# Side-chain edits in a minibinder against PilT

A site that mixes nonpolar side chains, exposed backbone and charged residues poses a problem of balance: a binder must cover the greasy surface without stranding polar groups away from water. The site studied here lay on the twitching motility protein PilT from Myxococcia, and the binder was a helical protein of 91 residues.

Target sequence, possibly a single domain: MRLLLDTHAALWAVSEPDALSVSAREAIVGAEEIRLSVVSPWELVIKSALGKLVLHRTVEDIWRELEREFAAQTLAVTLAHVLEVGRLAPHHGDPFDRLLIAQARVEGLTMVTRDRVFADYGVVVVRA

Starting binder: MNYEEVILLIESIEENLKELEKEEDTPENRELKKVLKEALKEVKENGFKYGEDEEFKEVLQEKKKELKKIRSKIEDYKIQLMIQKIILRIN

Folding the sequences together gives this model.
């Protein structure tokens, strides 16, 4: 399986692995590739700056650790990803989630997420 | 395997060996340490000079196969994640 972790799943995988489901831990342990998206640290920076999230470490330190732990190179946003967002039905309003969904569709990645709405967009999901 | 990938693999193996010294001395953990030490030696000796060589890549693929086998014997998720980190870097 080639995985894309959403923002919460990525944080739990490092900080609170017991919060991940058995299925998510098994998928991570057995994955052929684990991807992280640049969308996730962008979301963290914005939510922290707005006071909606309290972080005890810098976003850079968190993200470098995640890349190290998963041997992952963070997936940049491409034009193909952005255009795919426009093809998504309007079931979900969170722009961070919509871009992650688009990346998963374009790149053929399985999402690790707790949000059930991702499956509505034809993405294979492992519940975090 | 380029220079940066070799460095990251060495660092990951060394970190895992350090962490494993804190773990229970089980047959599975001893087998894991042995395979990691063999892999570390191979990467340090040949990785920088022969990282793109098919022979070196094949040796690493055999170590990856050994690591996957050990992972299936271990139930501790912390140790499984240590192994997975190495496996993903050998790719």
């Amino acid at each position: 399986m080639r995985l894309l972790l959403d923002t919460h799943a990525a944080l739990w995988a490092v900080s609170e692995p017991d919060a991940l489901s058995v299925s998510a831990r098994e998928a991570i342990v057995g994955a052929e590739e684990i991807r992280l998206s640049v969308v996730s640290p962008w979301e963290l920076v914005i939510k922290s700056a707005l006071g909606k999230l309290v972080l005890h470490r810098t976003v850079e330190d968190i993200w470098r650790e995640l890349e190290r732990e998963f041997a992952a190179q963070t997936l940049a946003v491409t034009l193909a990803h952005v255009l795919e967002v426009g093809r998504l039905a309007p079931h979900h309003g969170d722009p961070f989630d919509r871009l992650l969904i688009a990346q998963a569709r374009v790149e053929g990645l399985t999402m690790v997420t707790r949000d059930r709405v991702f499956a509505d967009y034809g993405v294979v999901v492992v519940r975090a | 395997m380029n220079y940066e990938e070799v460095i990251l693999l060495i660092e990951s193996i060394e970190e895992n060996l350090k962490e494993l010294e804190k773990e229970e001395d089980t047959p599975e953990n001893r087998e894991l340490k042995k395979v990691l030490k063999e892999a570390l030696k191979e990467v340090k000796e040949n990785g920088f000079k022969y990282g793109e060589d098919e022979e070196f890549k094949e040796v690493l693929q055999e170590k990856k196969k050994e690591l996957k086998k050990i992972r299936s014997k271990i139930e501790d998720y912390k140790i499984q994640l240590m192994i997975q980190k190495i496996i993903l870097r050998i790719n």

All structures and binding effects below came from computation, not experiment. Each design was made from, and compared with, the best one so far, called the reference. Edits always refer to binder residues.

## Design 1

E15D shortened a helix 1 residue near the like-charged target E69. On helix 4, Q84L removed an amide hydrogen-bonded to the backbone of target I28, V29 and A31, and L88Q replaced a leucine resting against target I34 and F70. The combination was predicted to be harmful. No reliable binding arrangement emerged, perhaps because polar and nonpolar groups were now both mismatched.

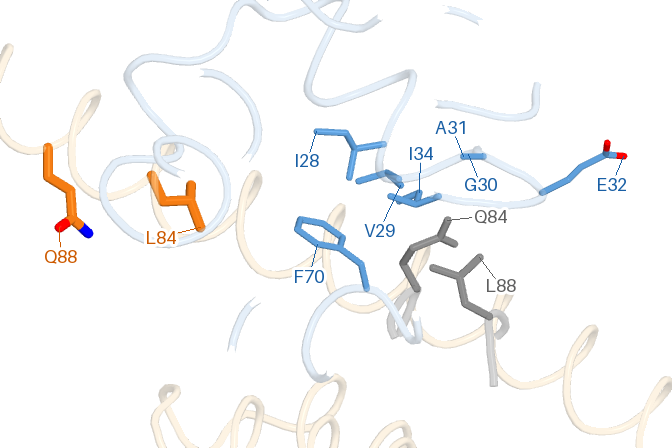
Q84L and L88Q laid onto the earlier pose near target I28, V29, I34 and F70, with old side chains gray, new ones orange and target residues blue. Here and below, any dashes link polar atoms that lie close in one sampled model; the description keeps to bonds found in a majority of the models.

## Design 2

E15D was combined with Y77E and L88N, replacing a helix 4 tyrosine that covered target R25 and V29 and the leucine beside target I34 and F70. These edits were predicted to be very harmful. The binder could not be placed with confidence, plausibly because two packing groups had become strongly polar.

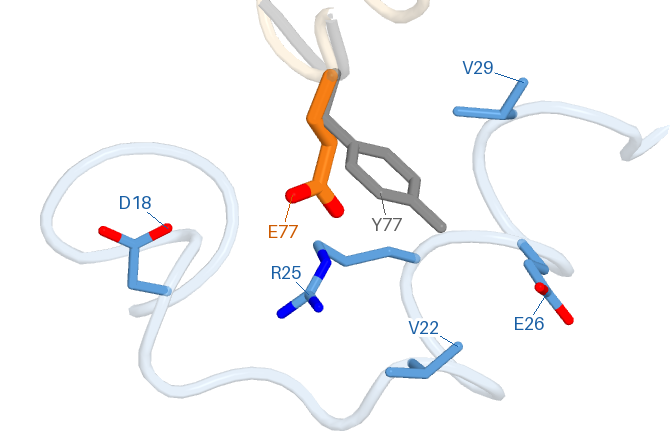
Y77E laid onto the earlier pose, near target R25 and V29.

## Design 3

E15K, R71I, L81F and Q84R were made together. Binder R71, on helix 3, had touched target V29 and, like Q84, bonded to its backbone; binder L81 only grazed target I28 and V29. The set was predicted to be highly harmful. The complex became uncertain, with lost backbone hydrogen bonds one possible cause.

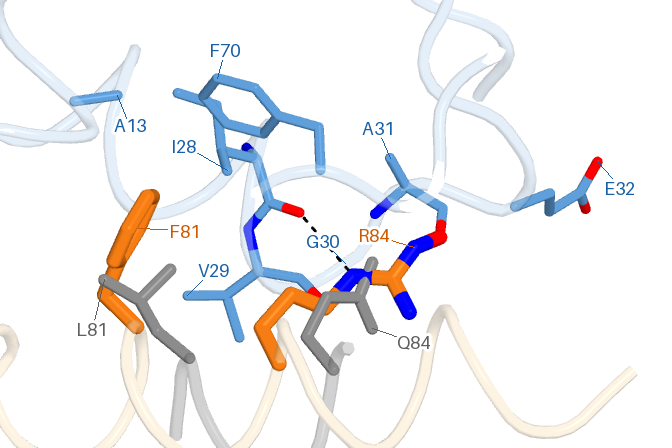
Q84R and L81F with target I28, V29, A31 and F70.

## Design 4

R71L, K85I and L88I altered the arginine at target V29, a helix 4 lysine salt-bridged to target E69, and the leucine at target I34 and F70. Their joint effect was predicted to be harmful. Binder L71 still touched target V29, I85 met target F70, and I88 kept only target I34. The salt bridge disappeared, as did the bonds from positions 71 and 84 to the target V29 backbone, suggesting that nonpolar contact did not repay the polar losses.

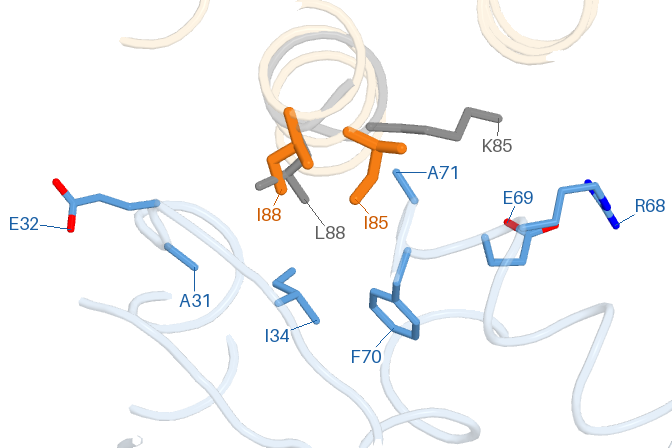
L88I and K85I with target I34, E69 and F70.

## Design 5

E15L and L88Q were accompanied by Q80W and R89K on helix 4. Binder Q80 had leaned on target V29, while R89 bonded to the backbone of target R68 and touched target A71. Together the edits were predicted to be severely harmful. No dependable complex was obtained, and the damage could not be assigned to any one edit.

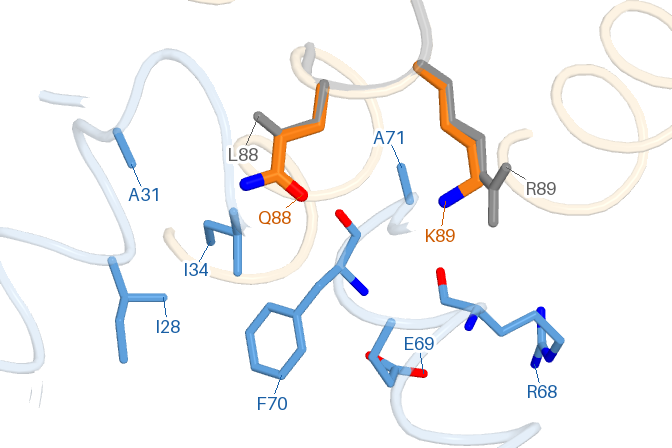
L88Q and R89K laid onto the earlier pose, near target I34, R68, F70 and A71.

## Design 6

I7E changed a helix 1 residue with no lasting target contact, and R71K and Q80K changed two neighbours of target V29. This trio was predicted to be very harmful. The binder's placement was unresolved. A new charge might have disturbed either its own fold at position 7 or the interface at position 80.

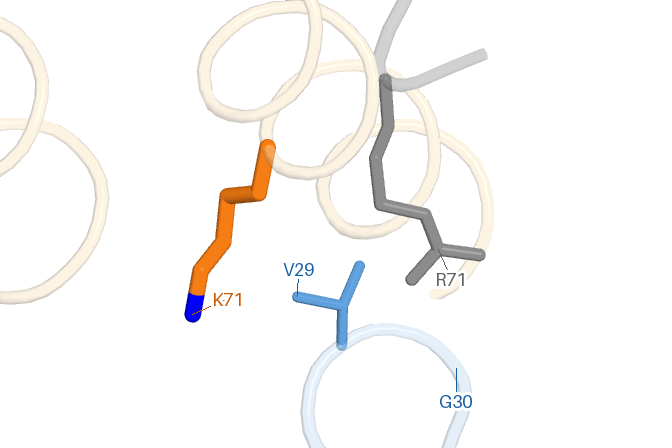
R71K laid onto the earlier pose, beside target V29 and G30.

## Design 7

Q80L alone replaced the glutamine lying against target V29. The edit was predicted to be strongly harmful, and no convincing docked structure remained. Although leucine would seem a natural partner for valine, the polar amide may have suited a partly exposed position better.

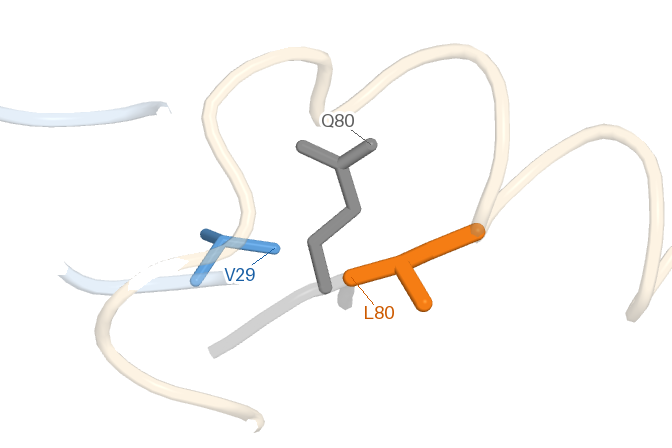
Q80L laid onto the earlier pose, beside target V29.

## Design 8

E55S removed a negative charge from helix 3, at a position without persistent target contact. It was predicted to be helpful and was carried forward in a new reference. The serine did not engage the target either, so the contacts offered no explanation.

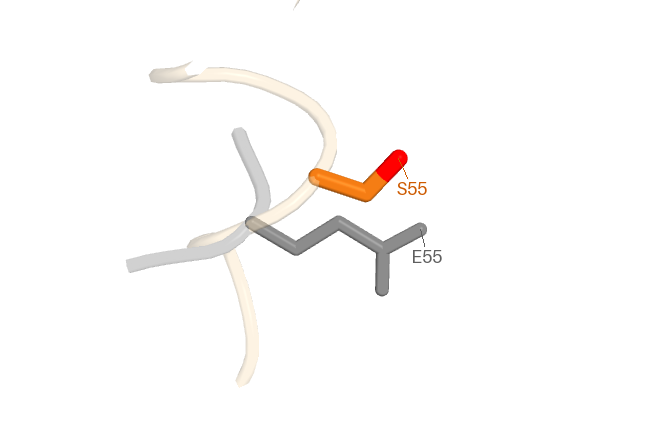
E55S, with no target residue close enough to draw.

## Design 9

L88I moved the branch point of the side chain touching target I34 and F70. The change was predicted to be harmful. Binder I88 met target A71 instead, and L81 gained contact with target F70. However, binder R71 stopped packing against target V29, and Q84 lost its bonds to target I28 and V29, suggesting that the new shape shifted the neighbouring interface.

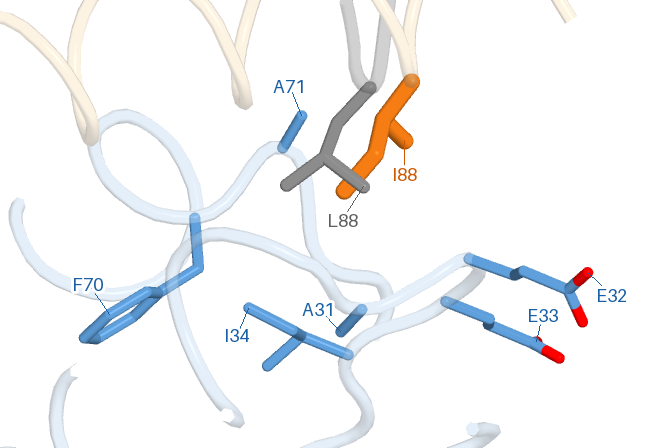
L88I with target I34, F70 and A71.

## Design 10

Q84R exchanged the amide bonded to the backbone of target I28, V29 and A31 for a longer, charged group. This was predicted to be highly harmful. The binder adopted a different pose, in which R84 had no stable partner on the target. Arginine probably could not fit where the amide had sat.

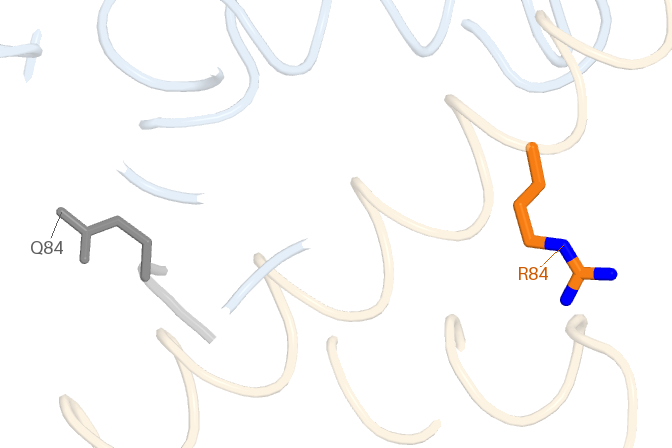
Q84R with the old binder laid onto the new pose and no target residue close enough to draw.

## Design 11

R71K, Y77P and Q80N changed three residues around target V29. In this reference, binder Y77 also lay against target P17 and R25 and bonded to the backbone of target A13. The edits were predicted to be very harmful. No binding mode was well defined; proline may have distorted helix 4 as well as removing the ring.

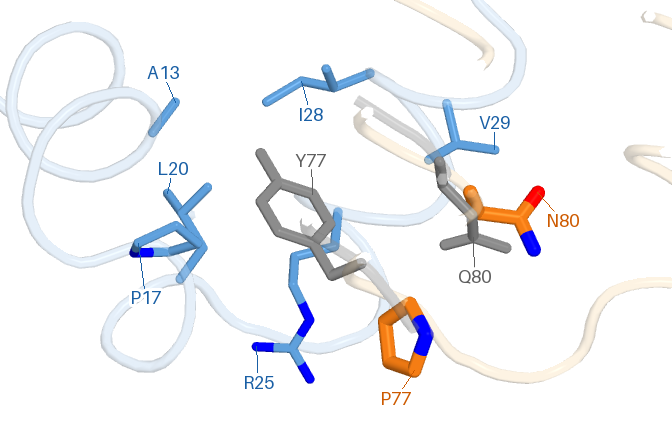
Y77P and Q80N with target A13, P17, R25 and V29.

## Design 12

Y77V, Q80L, L81N and K85R ran along helix 4, altering two contacts with target V29, a lightly engaged leucine and the salt bridge to target E69. The result was predicted to be severely harmful, with no trustworthy pose. Q80L, already damaging alone, might have been sufficient to cause this.

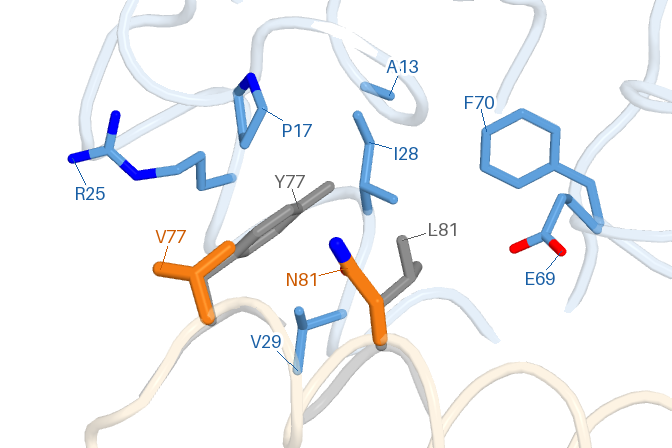
Y77V and L81N laid onto the earlier pose, near target P17, R25, V29 and F70.

## Design 13

K68R replaced a helix 3 lysine that formed a salt bridge with target E32. It was predicted to be harmless, leaving the design about level, and was not retained. The arginine made no consistent target contact, implying that this bridge contributed little.

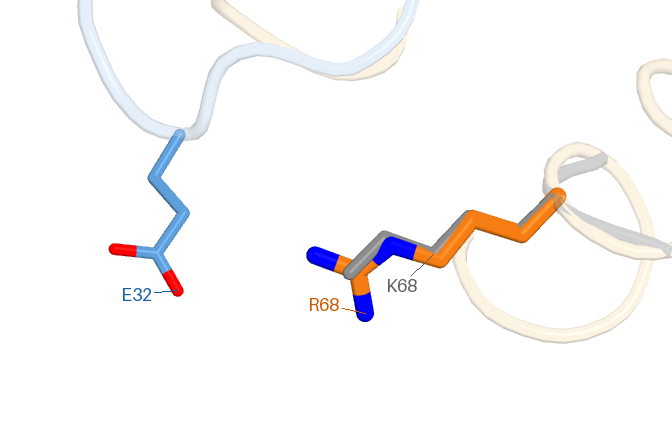
K68R with target E32.

## Design 14

Q80V put a short, branched residue in place of the glutamine at target V29. The substitution was predicted to be strongly harmful. Valine still touched target V29, so the contacts did not explain the loss. As with leucine, the missing polar group may have mattered.

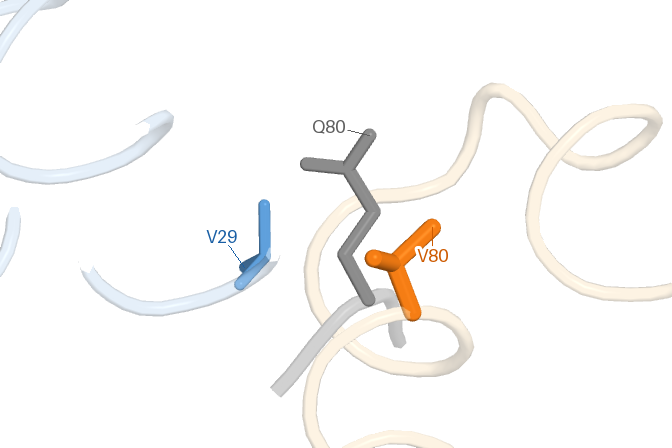
Q80V with target V29.

## Design 15

Y77V removed the tyrosine that spanned target A13, P17, R25 and V29. On its own, this was predicted to be harmful. Valine kept target P17 and R25 but lost V29 and the A13 hydrogen bond. Binder L81 picked up target P17 and V29, apparently without making up for the tyrosine's reach and polarity.

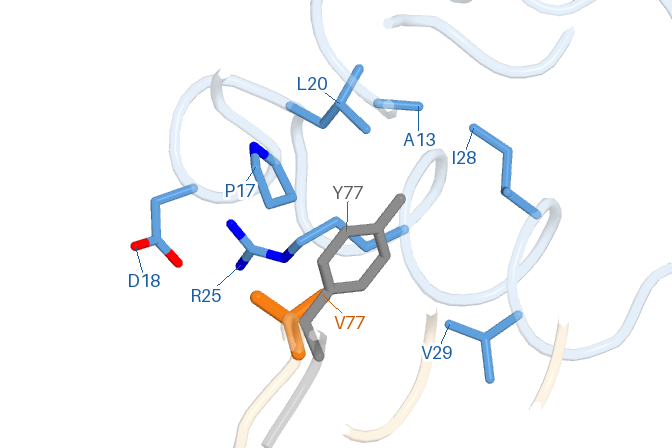
Y77V with target A13, P17, R25 and V29.

## Design 16

L81F, K85P and R89V replaced the lightly engaged leucine, the lysine paired with target E69, and the arginine at target R68 and A71. The combination was predicted to be very harmful. The binder found no clear position, possibly because proline interrupted the main contact helix.

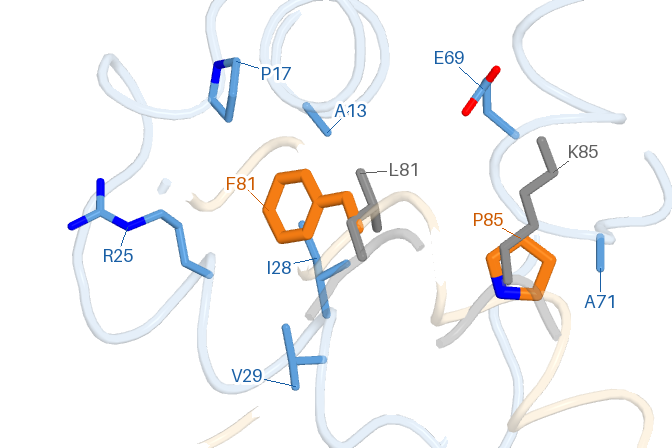
L81F and K85P with target I28, V29 and E69.

## Design 17

A39L, at a helix 2 position without steady target contact, was joined by R71K, Q84N and L88I. Binder R71 and Q84 had bonded to the target backbone around V29, and L88 had touched target I34 and F70. The four edits were predicted to be helpful, and all entered the reference.

Binder K71 kept the bond to target V29, N84 reproduced the glutamine's contacts, and I88 touched target I34 and A71. Binder L81 gained target F70, while K85 lost its salt bridge. Since L88I alone had been unfavorable, the shorter amide may have accommodated it, although no edit could be credited separately.

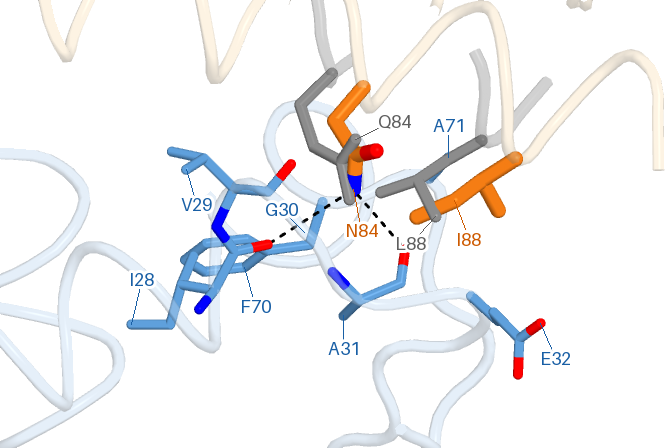
Q84N and L88I with target I28, V29, A31 and A71.

## Design 18

Y3R and N16L on helix 1 and E58K on helix 3 changed residues that had no regular contact with the target. These were predicted to be helpful and were carried forward. None of the new side chains engaged the target. An effect on the binder's fold or overall charge was possible, but the contacts gave no answer.

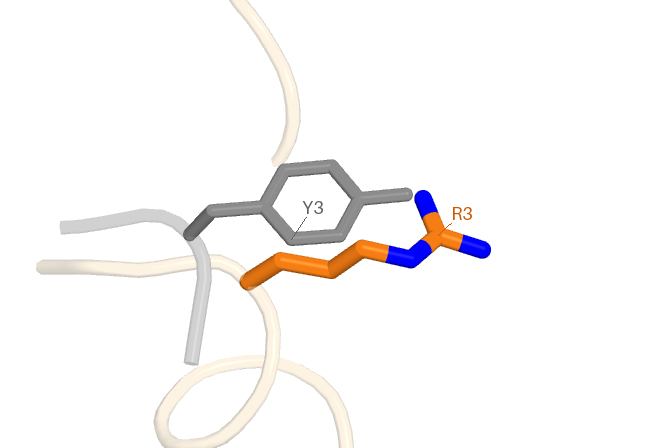
Y3R, with no target residue near enough to show.

## Design 19

Q80G, L81R, N84D and I88T all fell on helix 4. In the reference, binder Q80 touched target V29, L81 touched target F70, N84 bonded to the backbone of target V29 and A31, and I88 now met target E32 and A71. The set was predicted to be highly harmful. No credible complex remained, plausibly because charges entered a closely packed surface while glycine loosened the helix.

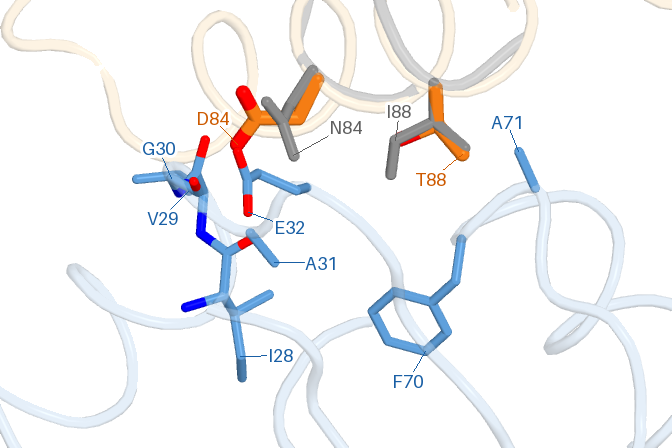
N84D and I88T laid onto the earlier pose, near target V29, A31, E32 and A71.

## The final binder and the preferences of the site

Design 18 was the best overall and was predicted to be far better than the start, with a confidently modelled interface. It carried Y3R, N16L, A39L, E55S, E58K, R71K, Q84N and L88I.

Final binder: MNREEVILLIESIEELLKELEKEEDTPENRELKKVLKELLKEVKENGFKYGEDESFKKVLQEKKKELKKIKSKIEDYKIQLMINKIIIRIN

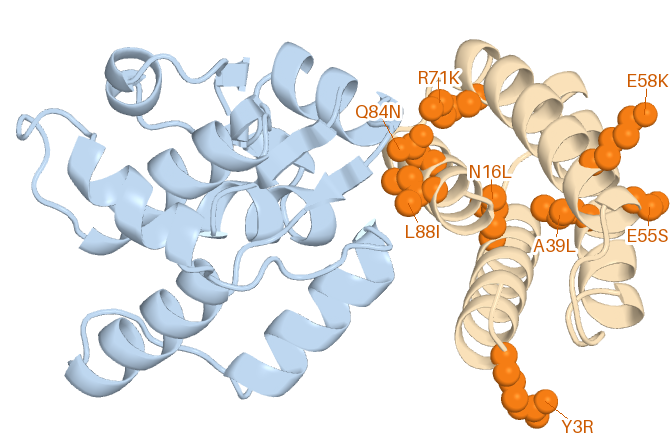
The final complex, with the target pale blue, the binder pale orange and side chains that differ from the start as orange spheres.

The predictions favored an interface carried by binder helix 4, enclosing target V29 and hydrogen-bonding to the nearby backbone. Single edits gave the clearest preferences: tyrosine over valine at binder position 77, glutamine over leucine or valine at 80, and glutamine over arginine at 84, where another neutral amide, asparagine, also served in combination.

Less directly, they favored a basic hydrogen-bond donor at 71, leucine at 81 against target F70, lysine at 85 beside target E69, and arginine at 89 reaching the target R68 backbone. Position 88 suited an aliphatic side chain, with isoleucine favored only alongside the other edits of design 17. Every improvement included edits away from the interface, making such positions worth exploring. The predictions argued against designs that put proline in helix 4, charge at 81 or 84, or polar residues at 88, or that traded backbone hydrogen bonds for nonpolar contact.